Reshaping a two-helix minibinder against a Clp R domain

The site on this Clp R domain-containing protein, from an FCB group bacterium, poses a problem of mixed chemistry. Greasy side chains lie beside acids, bases and loops with exposed backbone. A binder has to cover the nonpolar surface without stranding polar groups, which give up water when they are buried.

Target sequence: MSLSEKSKALKGVAVAEARRLGHRYVGTEHLLLAVCLADDTRVRNALLSLDLDPDDLRSQVDAFLISSTKLESNEVIPVSPRALKALDNAALEAEEADAGKAEPEHVLLALMQDGEGVASRVLEVFGIDYASIRTALRGSG

Starting binder, 76 residues: DEEDEDEDEDEEEEKEQMIKAIEELKEWFIERIQILLERYAGGGPKARELALKLIEALLRDYEDFYIAYLKYLLKQ

Co-folded model of the target and the binder:
């Protein structure tokens, strides 16, 4: 199972977001921020089809994640087991889609598949769940 | 053949780093929960429901870290 280079970069972006926010762990919420920052066309189009502007989503996620003093660049920020599981599940989502390596859209699906992480709880506010994201990604091209 | 001594020093250093990491995460999660409670304490029912859902998810993340740490210790 493997992640595309674009999806591998999401982990680094998620770490940078946790550091920026002063958070001492990388959670599914930070992976969600990374997906939004990737500005992936498939993700953007899917969210827009659900009446959700990715920039607004990023702003709302950022607002829910109360920030504090930014962490130093040399501090190691551990990735939560739940976030690591989501990355593993992204590869499975890509496999089920016959997509090869996991892309940001598969990471988004994996974040929602869990249903109980911070990312899922934030998206629930917008009425978004795994089924709606999967349908949007498969629907209008 | 003093691999036991080197292994003991590395193992003790790893254990100290793990214990410190768990203590720092515990304090961080407790602080985060308190901030969320303070932010939403005076809000309406929807704000309180959101805070509870976020706190619940944060507690699950901490639980996952702590269980992973316990599994590491029990494999010793």
């Amino acid at each position: 199972m493997s992640l595309s280079e674009k999806s591998k970069a999401l982990k680094g972006v998620a770490v940078a977001e946790a550091r920026r926010l002063g958070h001492r762990y990388v959670g599914t919420e930070h992976l969600l921020l990374a997906v939004c920052l990737a500005d992936d066309t498939r993700v953007r189009n899917a969210l827009l089809s659900l009446d959700l502007d990715p920039d607004d989503l990023r702003s709302q996620v950022d607002a829910f994640l109360i920030s504090s003093t930014k962490l130093e660049s040399n501090e190691v920020i551990p990735v939560s087991p739940r976030a690591l599981k989501a990355l593993d599940n992204a590869a499975l989502e890509a496999e089920e889609a016959d997509a090869g390596k996991a892309e940001p859209e598969h990471v988004l699906l994996a974040l929602m598949q869990d249903g109980e992480g911070v990312a899922s709880r934030v998206l629930e506010v917008f009425g978004i769940d795994y089924a709606s994201i999967r349908t949007a990604l498969r629907g209008s091209g | 053949d003093e691999e036991d001594e080197d292994e003991d020093e590395d193992e003790e250093e790893e254990k100290e780093q793990m214990i410190k990491a768990i203590e720092e995460l515990k304090e961080w999660f407790i602080e985060r929960i308190q901030i969320l409670l303070e932010r939403y304490a005076g809000g309406g029912p929807k704000a309180r429901e959101l805070a509870l859902k976020l706190i619940e998810a944060l507690l699950r993340d901490y639980e996952d870290f702590y269980i992973a740490y316990l599994k590491y210790l029990l494999k010793q």

The structures here are computed, and every gain or loss in binding is a prediction that no experiment has checked.

At the start, the binder's first helix lays L25, W28 and F29 against the target loop H23 to Y25, while binder R32, I35 and R39 meet target I66. From the second helix, L50 covers target F64 and V125, A57 and L58 cover target V118, and F65 rests on target Y25 and P78 to P81. Binder K53, R60, D61 and D64 form salt bridges. Every substitution is in the binder, and each design is built on and compared with the working design, the best so far.

The first design combines L36Y and A47F, and predicted binding is improved. Binder L36 only grazes target I66, whereas the longer tyrosine lies against target L65 and I66 and hydrogen bonds to the L65 backbone. Binder Y40 also gains a bond to the backbone of target F64, while R39 loses its bond to target A63. Position 47 has no stable contact before or after. Tyrosine plausibly suits this edge by offering both a ring and a hydroxyl, though the two substitutions are not separated. Both enter the working design.

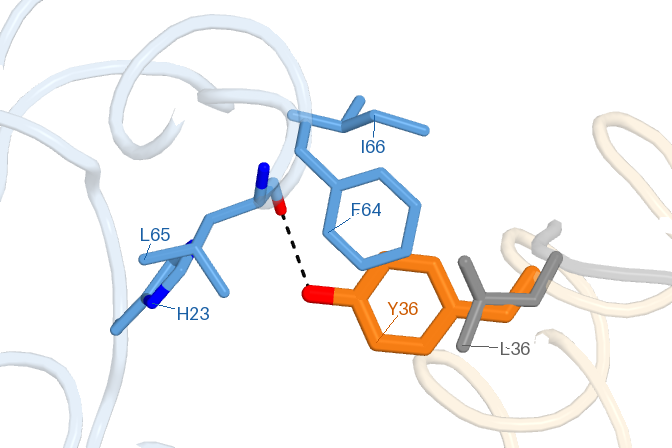
L36Y beside target F64, L65 and I66, with the old side chain in gray, the new one in orange and target residues in blue. Throughout, dashed lines are the polar contacts of just the one model drawn; the description keeps to bonds found in a majority of the models.

R39I with L50Q is predicted to diminish binding. Isoleucine at 39 loses the arginine's contact with target I66. On the second helix, glutamine at 50 keeps target V125 but lets go of F64, and a polar amide is probably a poor cover for this oily patch.

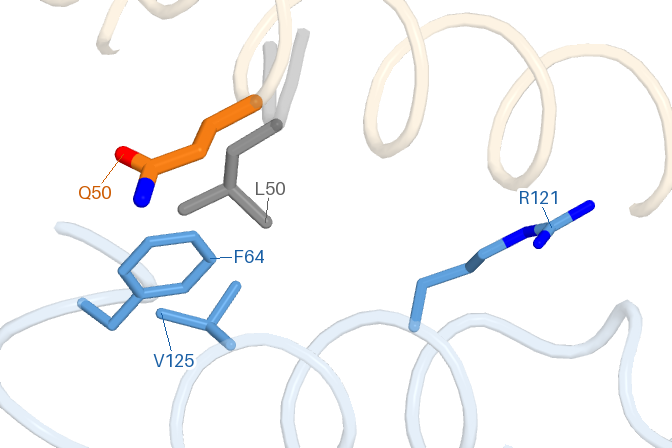
L50Q with target F64, R121 and V125.

Next come E24S, R32K and Y40M, which make a poorer predicted binder. Binder R32 hydrogen bonds to target S68 and the backbone of L65 and I66; lysine, lacking the broad guanidinium group, only brushes this region. Methionine loses Y40's hold on target F64 and I66, and serine gives up a marginal contact with target R24. The lost hydrogen bonds are a possible cause.

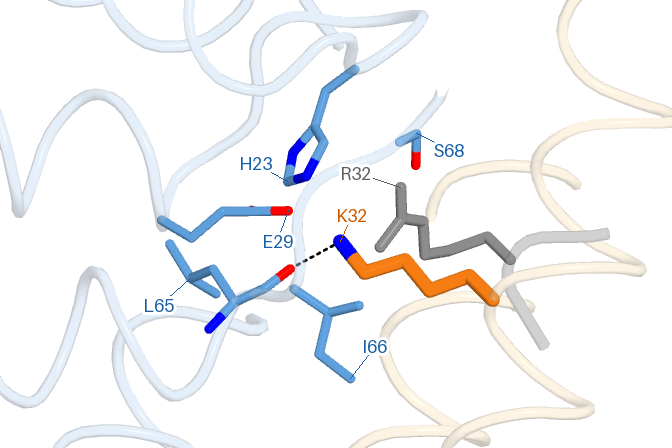
R32K with target H23, L65, I66 and S68.

With L25E, W28Q and D61Q, predicted binding is sharply reduced. The complex cannot be modelled reliably, so only the old contacts offer clues. Binder L25 and W28 cover the loop around target R24, and D61 hydrogen bonds to target Y25 and pairs with R82. Nonpolar cover and a salt-bridging charge are removed together, and either could matter.

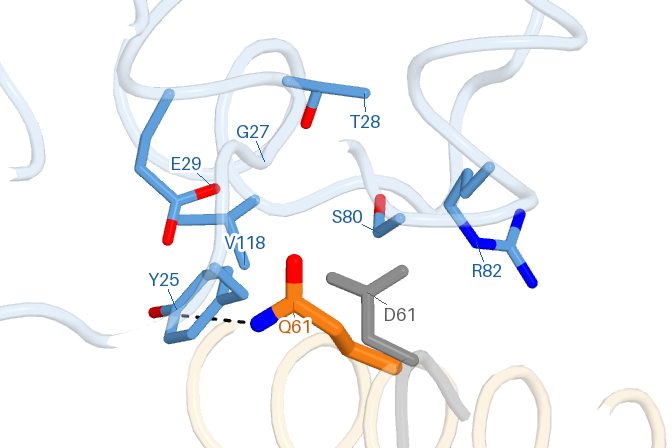
D61Q with target Y25, E29, S80 and R82.

The combination R60K, D61A and F65W is also a much poorer predicted binder. Lysine keeps the salt bridge to target E116, and tryptophan touches the same target residues as phenylalanine. Alanine, however, loses D61's links to target Y25 and R82, making it the likeliest culprit, although binder Y36 and Y40 also lose their bonds to the target backbone.

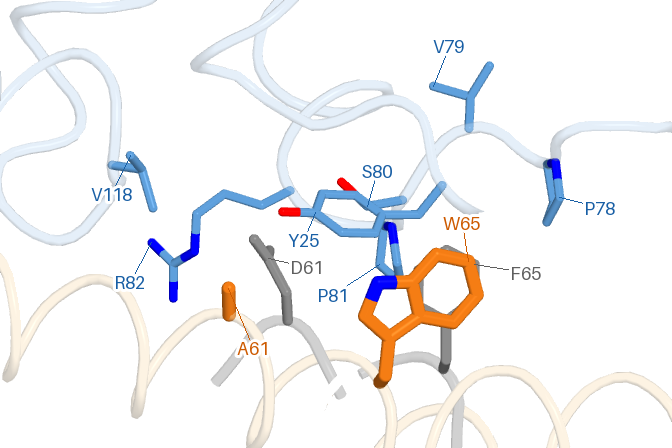
F65W and D61A with target Y25, P78, P81 and R82.

A21V with R32Y leaves predicted binding essentially unchanged. Valine loses a faint contact with target V76. Tyrosine at 32 still meets target H23 and bonds to the I66 backbone, but the bonds to target L65 and S68 go, as do the backbone bonds made by binder Y36 and Y40. Binder L54 gains contact with target R121. Arginine's full network therefore looks replaceable. Neither substitution is kept.

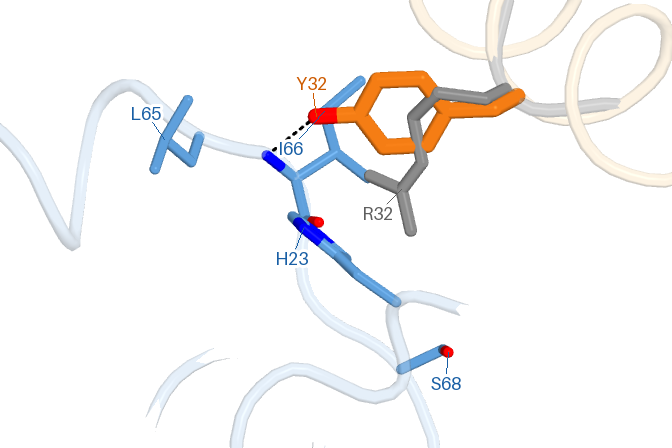
R32Y with target H23, L65, I66 and S68.

M18D, Y36W and D61L together are predicted to diminish binding greatly. No trustworthy placement of the binder emerges. Binder M18 has only a glancing contact with target V76 and P78 to lose, but tryptophan removes the hydroxyl at 36, and leucine puts a hydrocarbon where aspartate faces target R82. Leaving that arginine without its partner may be costly.

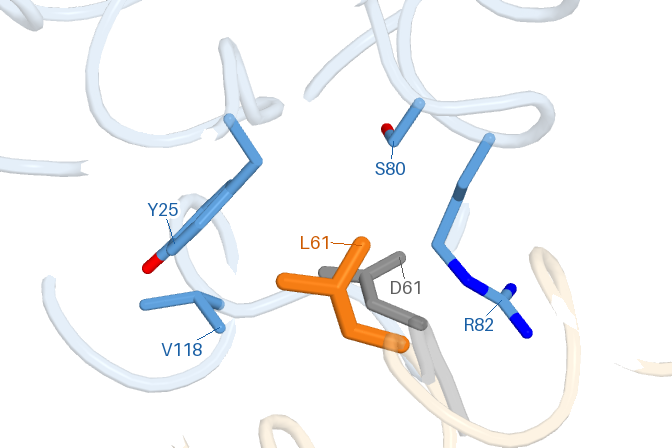
D61L with target Y25, S80 and R82.

Predicted binding is reduced when Y40R is paired with L54M. Methionine extends position 54's reach from target F64 to L65 and V118, but arginine at 40 makes none of the tyrosine's contacts, and binder Y36 comes away from target L65. Wider contact in one place does not ensure a better interface overall.

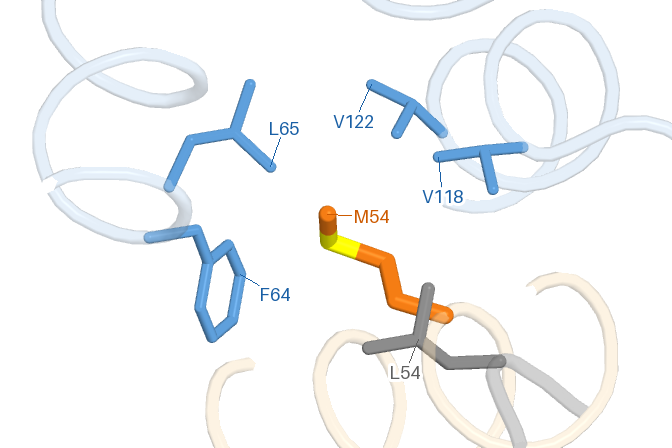
L54M with target F64, L65 and V118.

R32M, Y40E and L54F give a far poorer predicted binder. Phenylalanine at 54 likewise reaches target F64, L65 and V118. Methionine at 32 retains only packing against target I66, glutamate at 40 makes no lasting contact, and binder Y36 shifts its bonding to the backbone of target F64 and I66. Crowding at 54 or the loss of Y40 could contribute, but the contacts do not settle which.

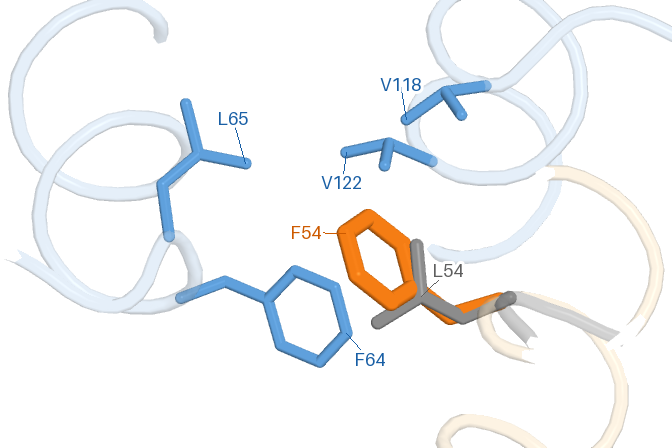
L54F with target F64, L65, V118 and V122.

Introducing R32K and Y36K cuts predicted binding steeply. The model offers no dependable bound arrangement. Both original residues bond to the backbone around target L65, and Y36 also covers nonpolar side chains there. Flexible, charged lysines probably fit that surface badly.

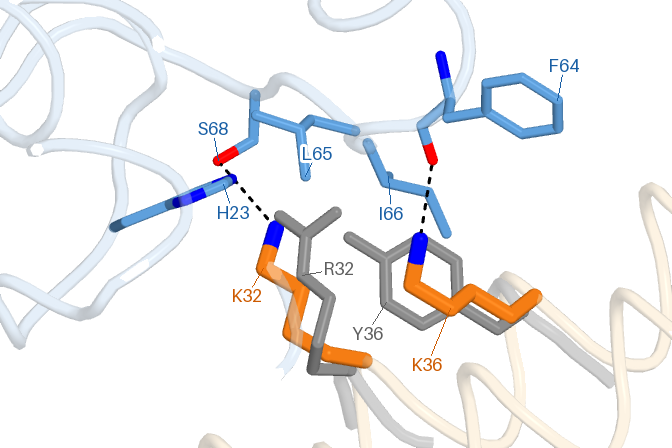
R32K and Y36K with target H23, L65, I66 and S68.

The set R32Q, A51Y and R60Q is predicted to boost binding. Glutamine at 32 simply rests on target I66, without arginine's hydrogen bonds. Glutamine at 60 gives up the salt bridge to target E116 and merely skims R82, while position 51 stays clear of the target. The gains appear elsewhere: binder Y36 turns from target L65 to bond to the F64 backbone, R39 bonds there too, and F47 now packs against the F64 side chain. This regrouping may explain the result, as may removing positive charge near target R82 and R121, but no single substitution can take the credit. All three join the working design.

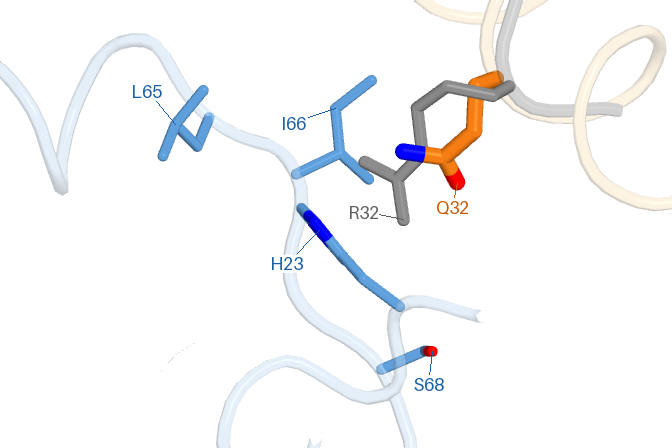
R32Q with target H23, L65, I66 and S68.

I35G with Y40S yields a poorer predicted binder. Glycine removes the side chain that covers target I66, and it also tends to destabilize helices. Binder Y40 has no persistent target contact in the current working design, and neither does serine, so any cost there would be indirect. Binder Q32 and R39 find new backbone partners on the target, but Y36 loses its bond to target F64.

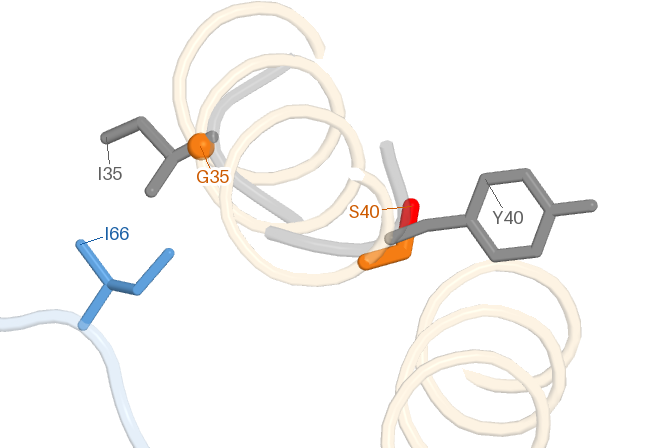
I35G and Y40S with target I66.

After W28Y and Q32R, predicted binding is reduced. Tyrosine still covers target H23 to Y25 but lacks the tryptophan's hydrogen bond to the G22 backbone. Arginine recovers its bonds to target L65, I66 and S68, while binder Y36 and R39 both release the backbone of target F64. This is consistent with the arrangement around F64 being worth more than arginine's network, although W28Y clouds the comparison.

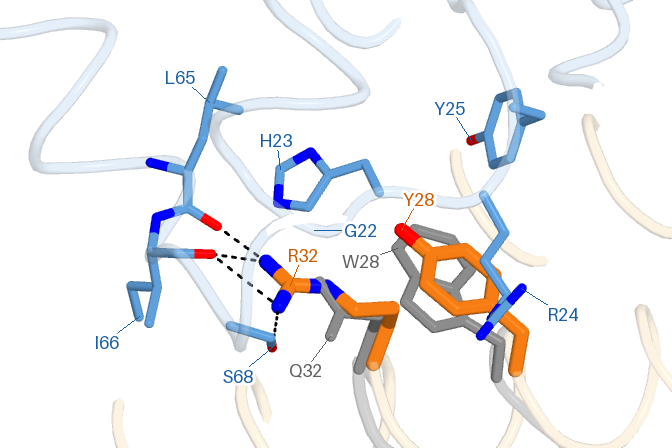
W28Y and Q32R with target G22, H23, Y25, I66 and S68.

R39E plus L58F is predicted to diminish binding severely. Glutamate cannot donate the hydrogen bond that binder R39 makes to the backbone of target F64, and it loses touch with the target. Phenylalanine at 58 contacts target Y25 and V118 just as leucine does, though its bulk may fit less well. Binder Q32 and L50 also lose packing, against target I66 and R121 respectively.

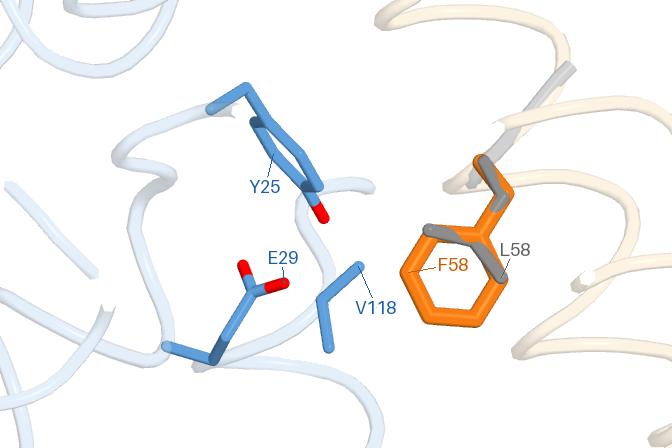
L58F with target Y25, E29 and V118.

The design carrying E27K, L52A and A57S is a poorer predicted binder. Positions 27 and 52 have no regular target contact in either form. Serine at 57 trades contact with target G117 for a bond to the E116 backbone; binder E56 gains a salt bridge to target R121, and L58 leaves target V118. These exchanges do not clearly explain the decline, which might arise within the binder itself.

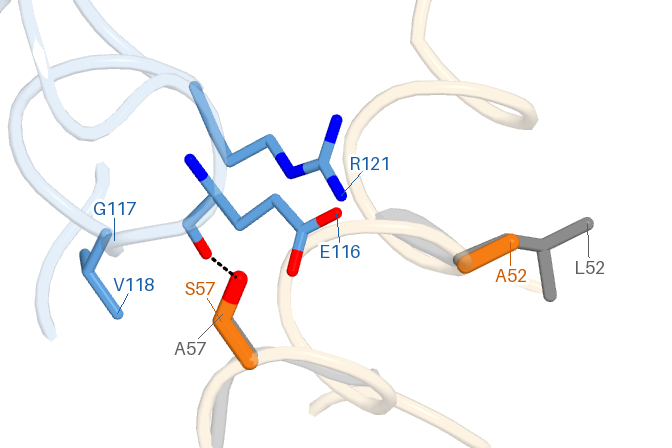
A57S and L52A with target E116, G117, V118 and R121.

L50Y and D61P bring a large drop in predicted binding. Where the binder sits becomes uncertain. Tyrosine is bulkier than the leucine fitted against target F64, R121 and V125. Proline removes the carboxylate serving target Y25 and R82, and is also likely to distort the second helix.

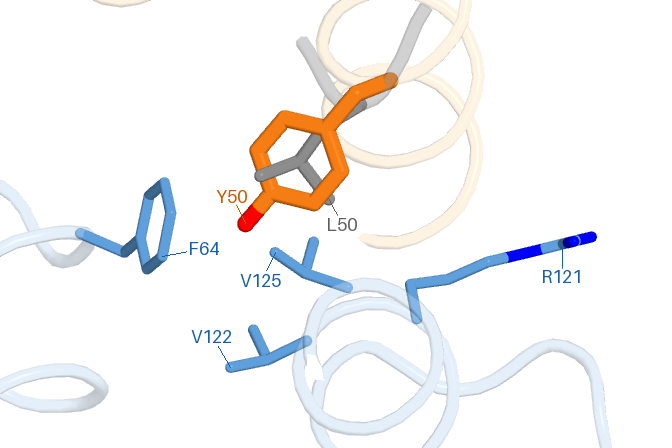
L50Y with target F64, R121, V122 and V125.

With F29K, L50F and D61Y, predicted binding is again greatly reduced. No convincing complex forms in the model. Binder F29 and D61 both contact target Y25, so that residue has one neighbor made charged and another made bulky, while position 50 is enlarged as well. Any of these could be responsible.

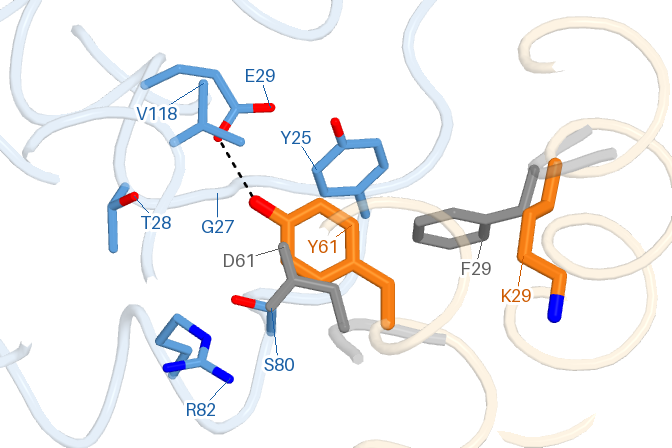
D61Y and F29K with target Y25, E29 and R82.

W28F, A57S and A68K leave predicted binding about the same. Phenylalanine covers target H23 to Y25 without bonding to G22, serine again bonds to the E116 backbone, and lysine lightly touches target P81 and L84. Binder K53 loses its salt bridge to target E124 and D61 its hydrogen bond to target Y25, while E56 gains target R121 and F47 gains target V125. The lost bonds seem dispensable or compensated, and serine at 57 appears tolerable in this company. The working design stays as it is.

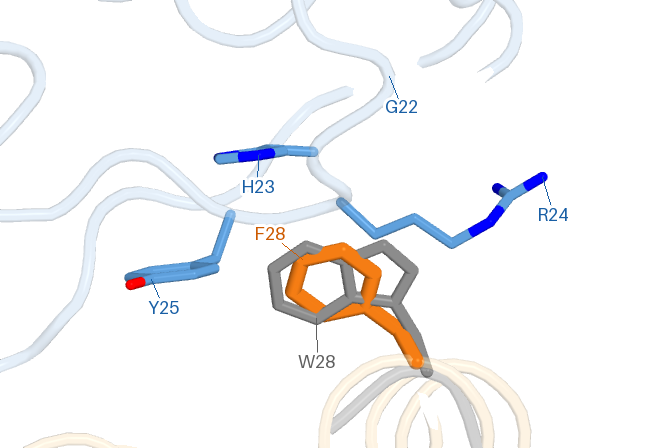
W28F with target G22, H23, R24 and Y25.

The best design overall carries R32Q, L36Y, A47F, A51Y and R60Q. It is a far better predicted binder than the start, and its interface is modelled with confidence.

Final sequence: DEEDEDEDEDEEEEKEQMIKAIEELKEWFIEQIQIYLERYAGGGPKFRELYLKLIEALLQDYEDFYIAYLKYLLKQ

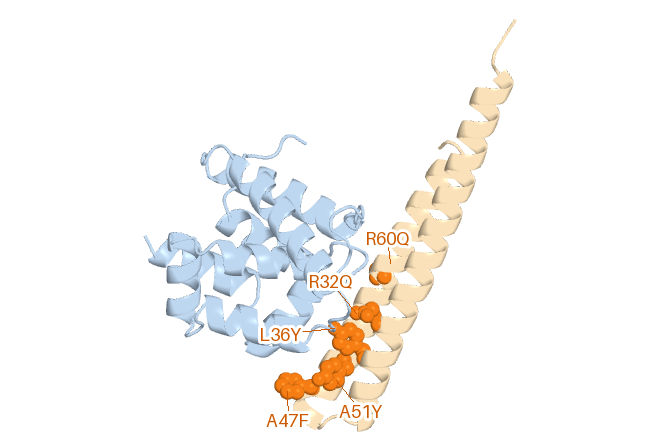
The whole final complex, with the target in pale blue, the binder in pale orange and side chains that differ from the start as orange spheres.

For this target, the predictions favor nonpolar cover with well-placed polar partners. Around target Y25, they favor leucine at binder 25 and 58 and aromatic rings at 28, 29 and 65, with aspartate at 61 facing target R82. Every design that replaces D61 is a much poorer predicted binder, although each carries other substitutions too. Around target F64 and I66, they favor isoleucine at binder 35, phenylalanine at 47, and tyrosine at 36 and arginine at 39 as donors to the target backbone. Neutral glutamine serves at binder 32 and 60, so an extra hydrogen bond or salt bridge is not automatically a gain. Over target V118 and V125, leucines at binder 50 and 54 and a small residue at 57 fit best among those tried.

With the caution that substitutions come in groups, the predictions argue against losing the acid at binder 61, placing lysine at 32 or 36, reversing the charge at 39, enlarging the leucines at 50, 54 and 58, replacing Y40, or putting glycine or proline into the contacting helices.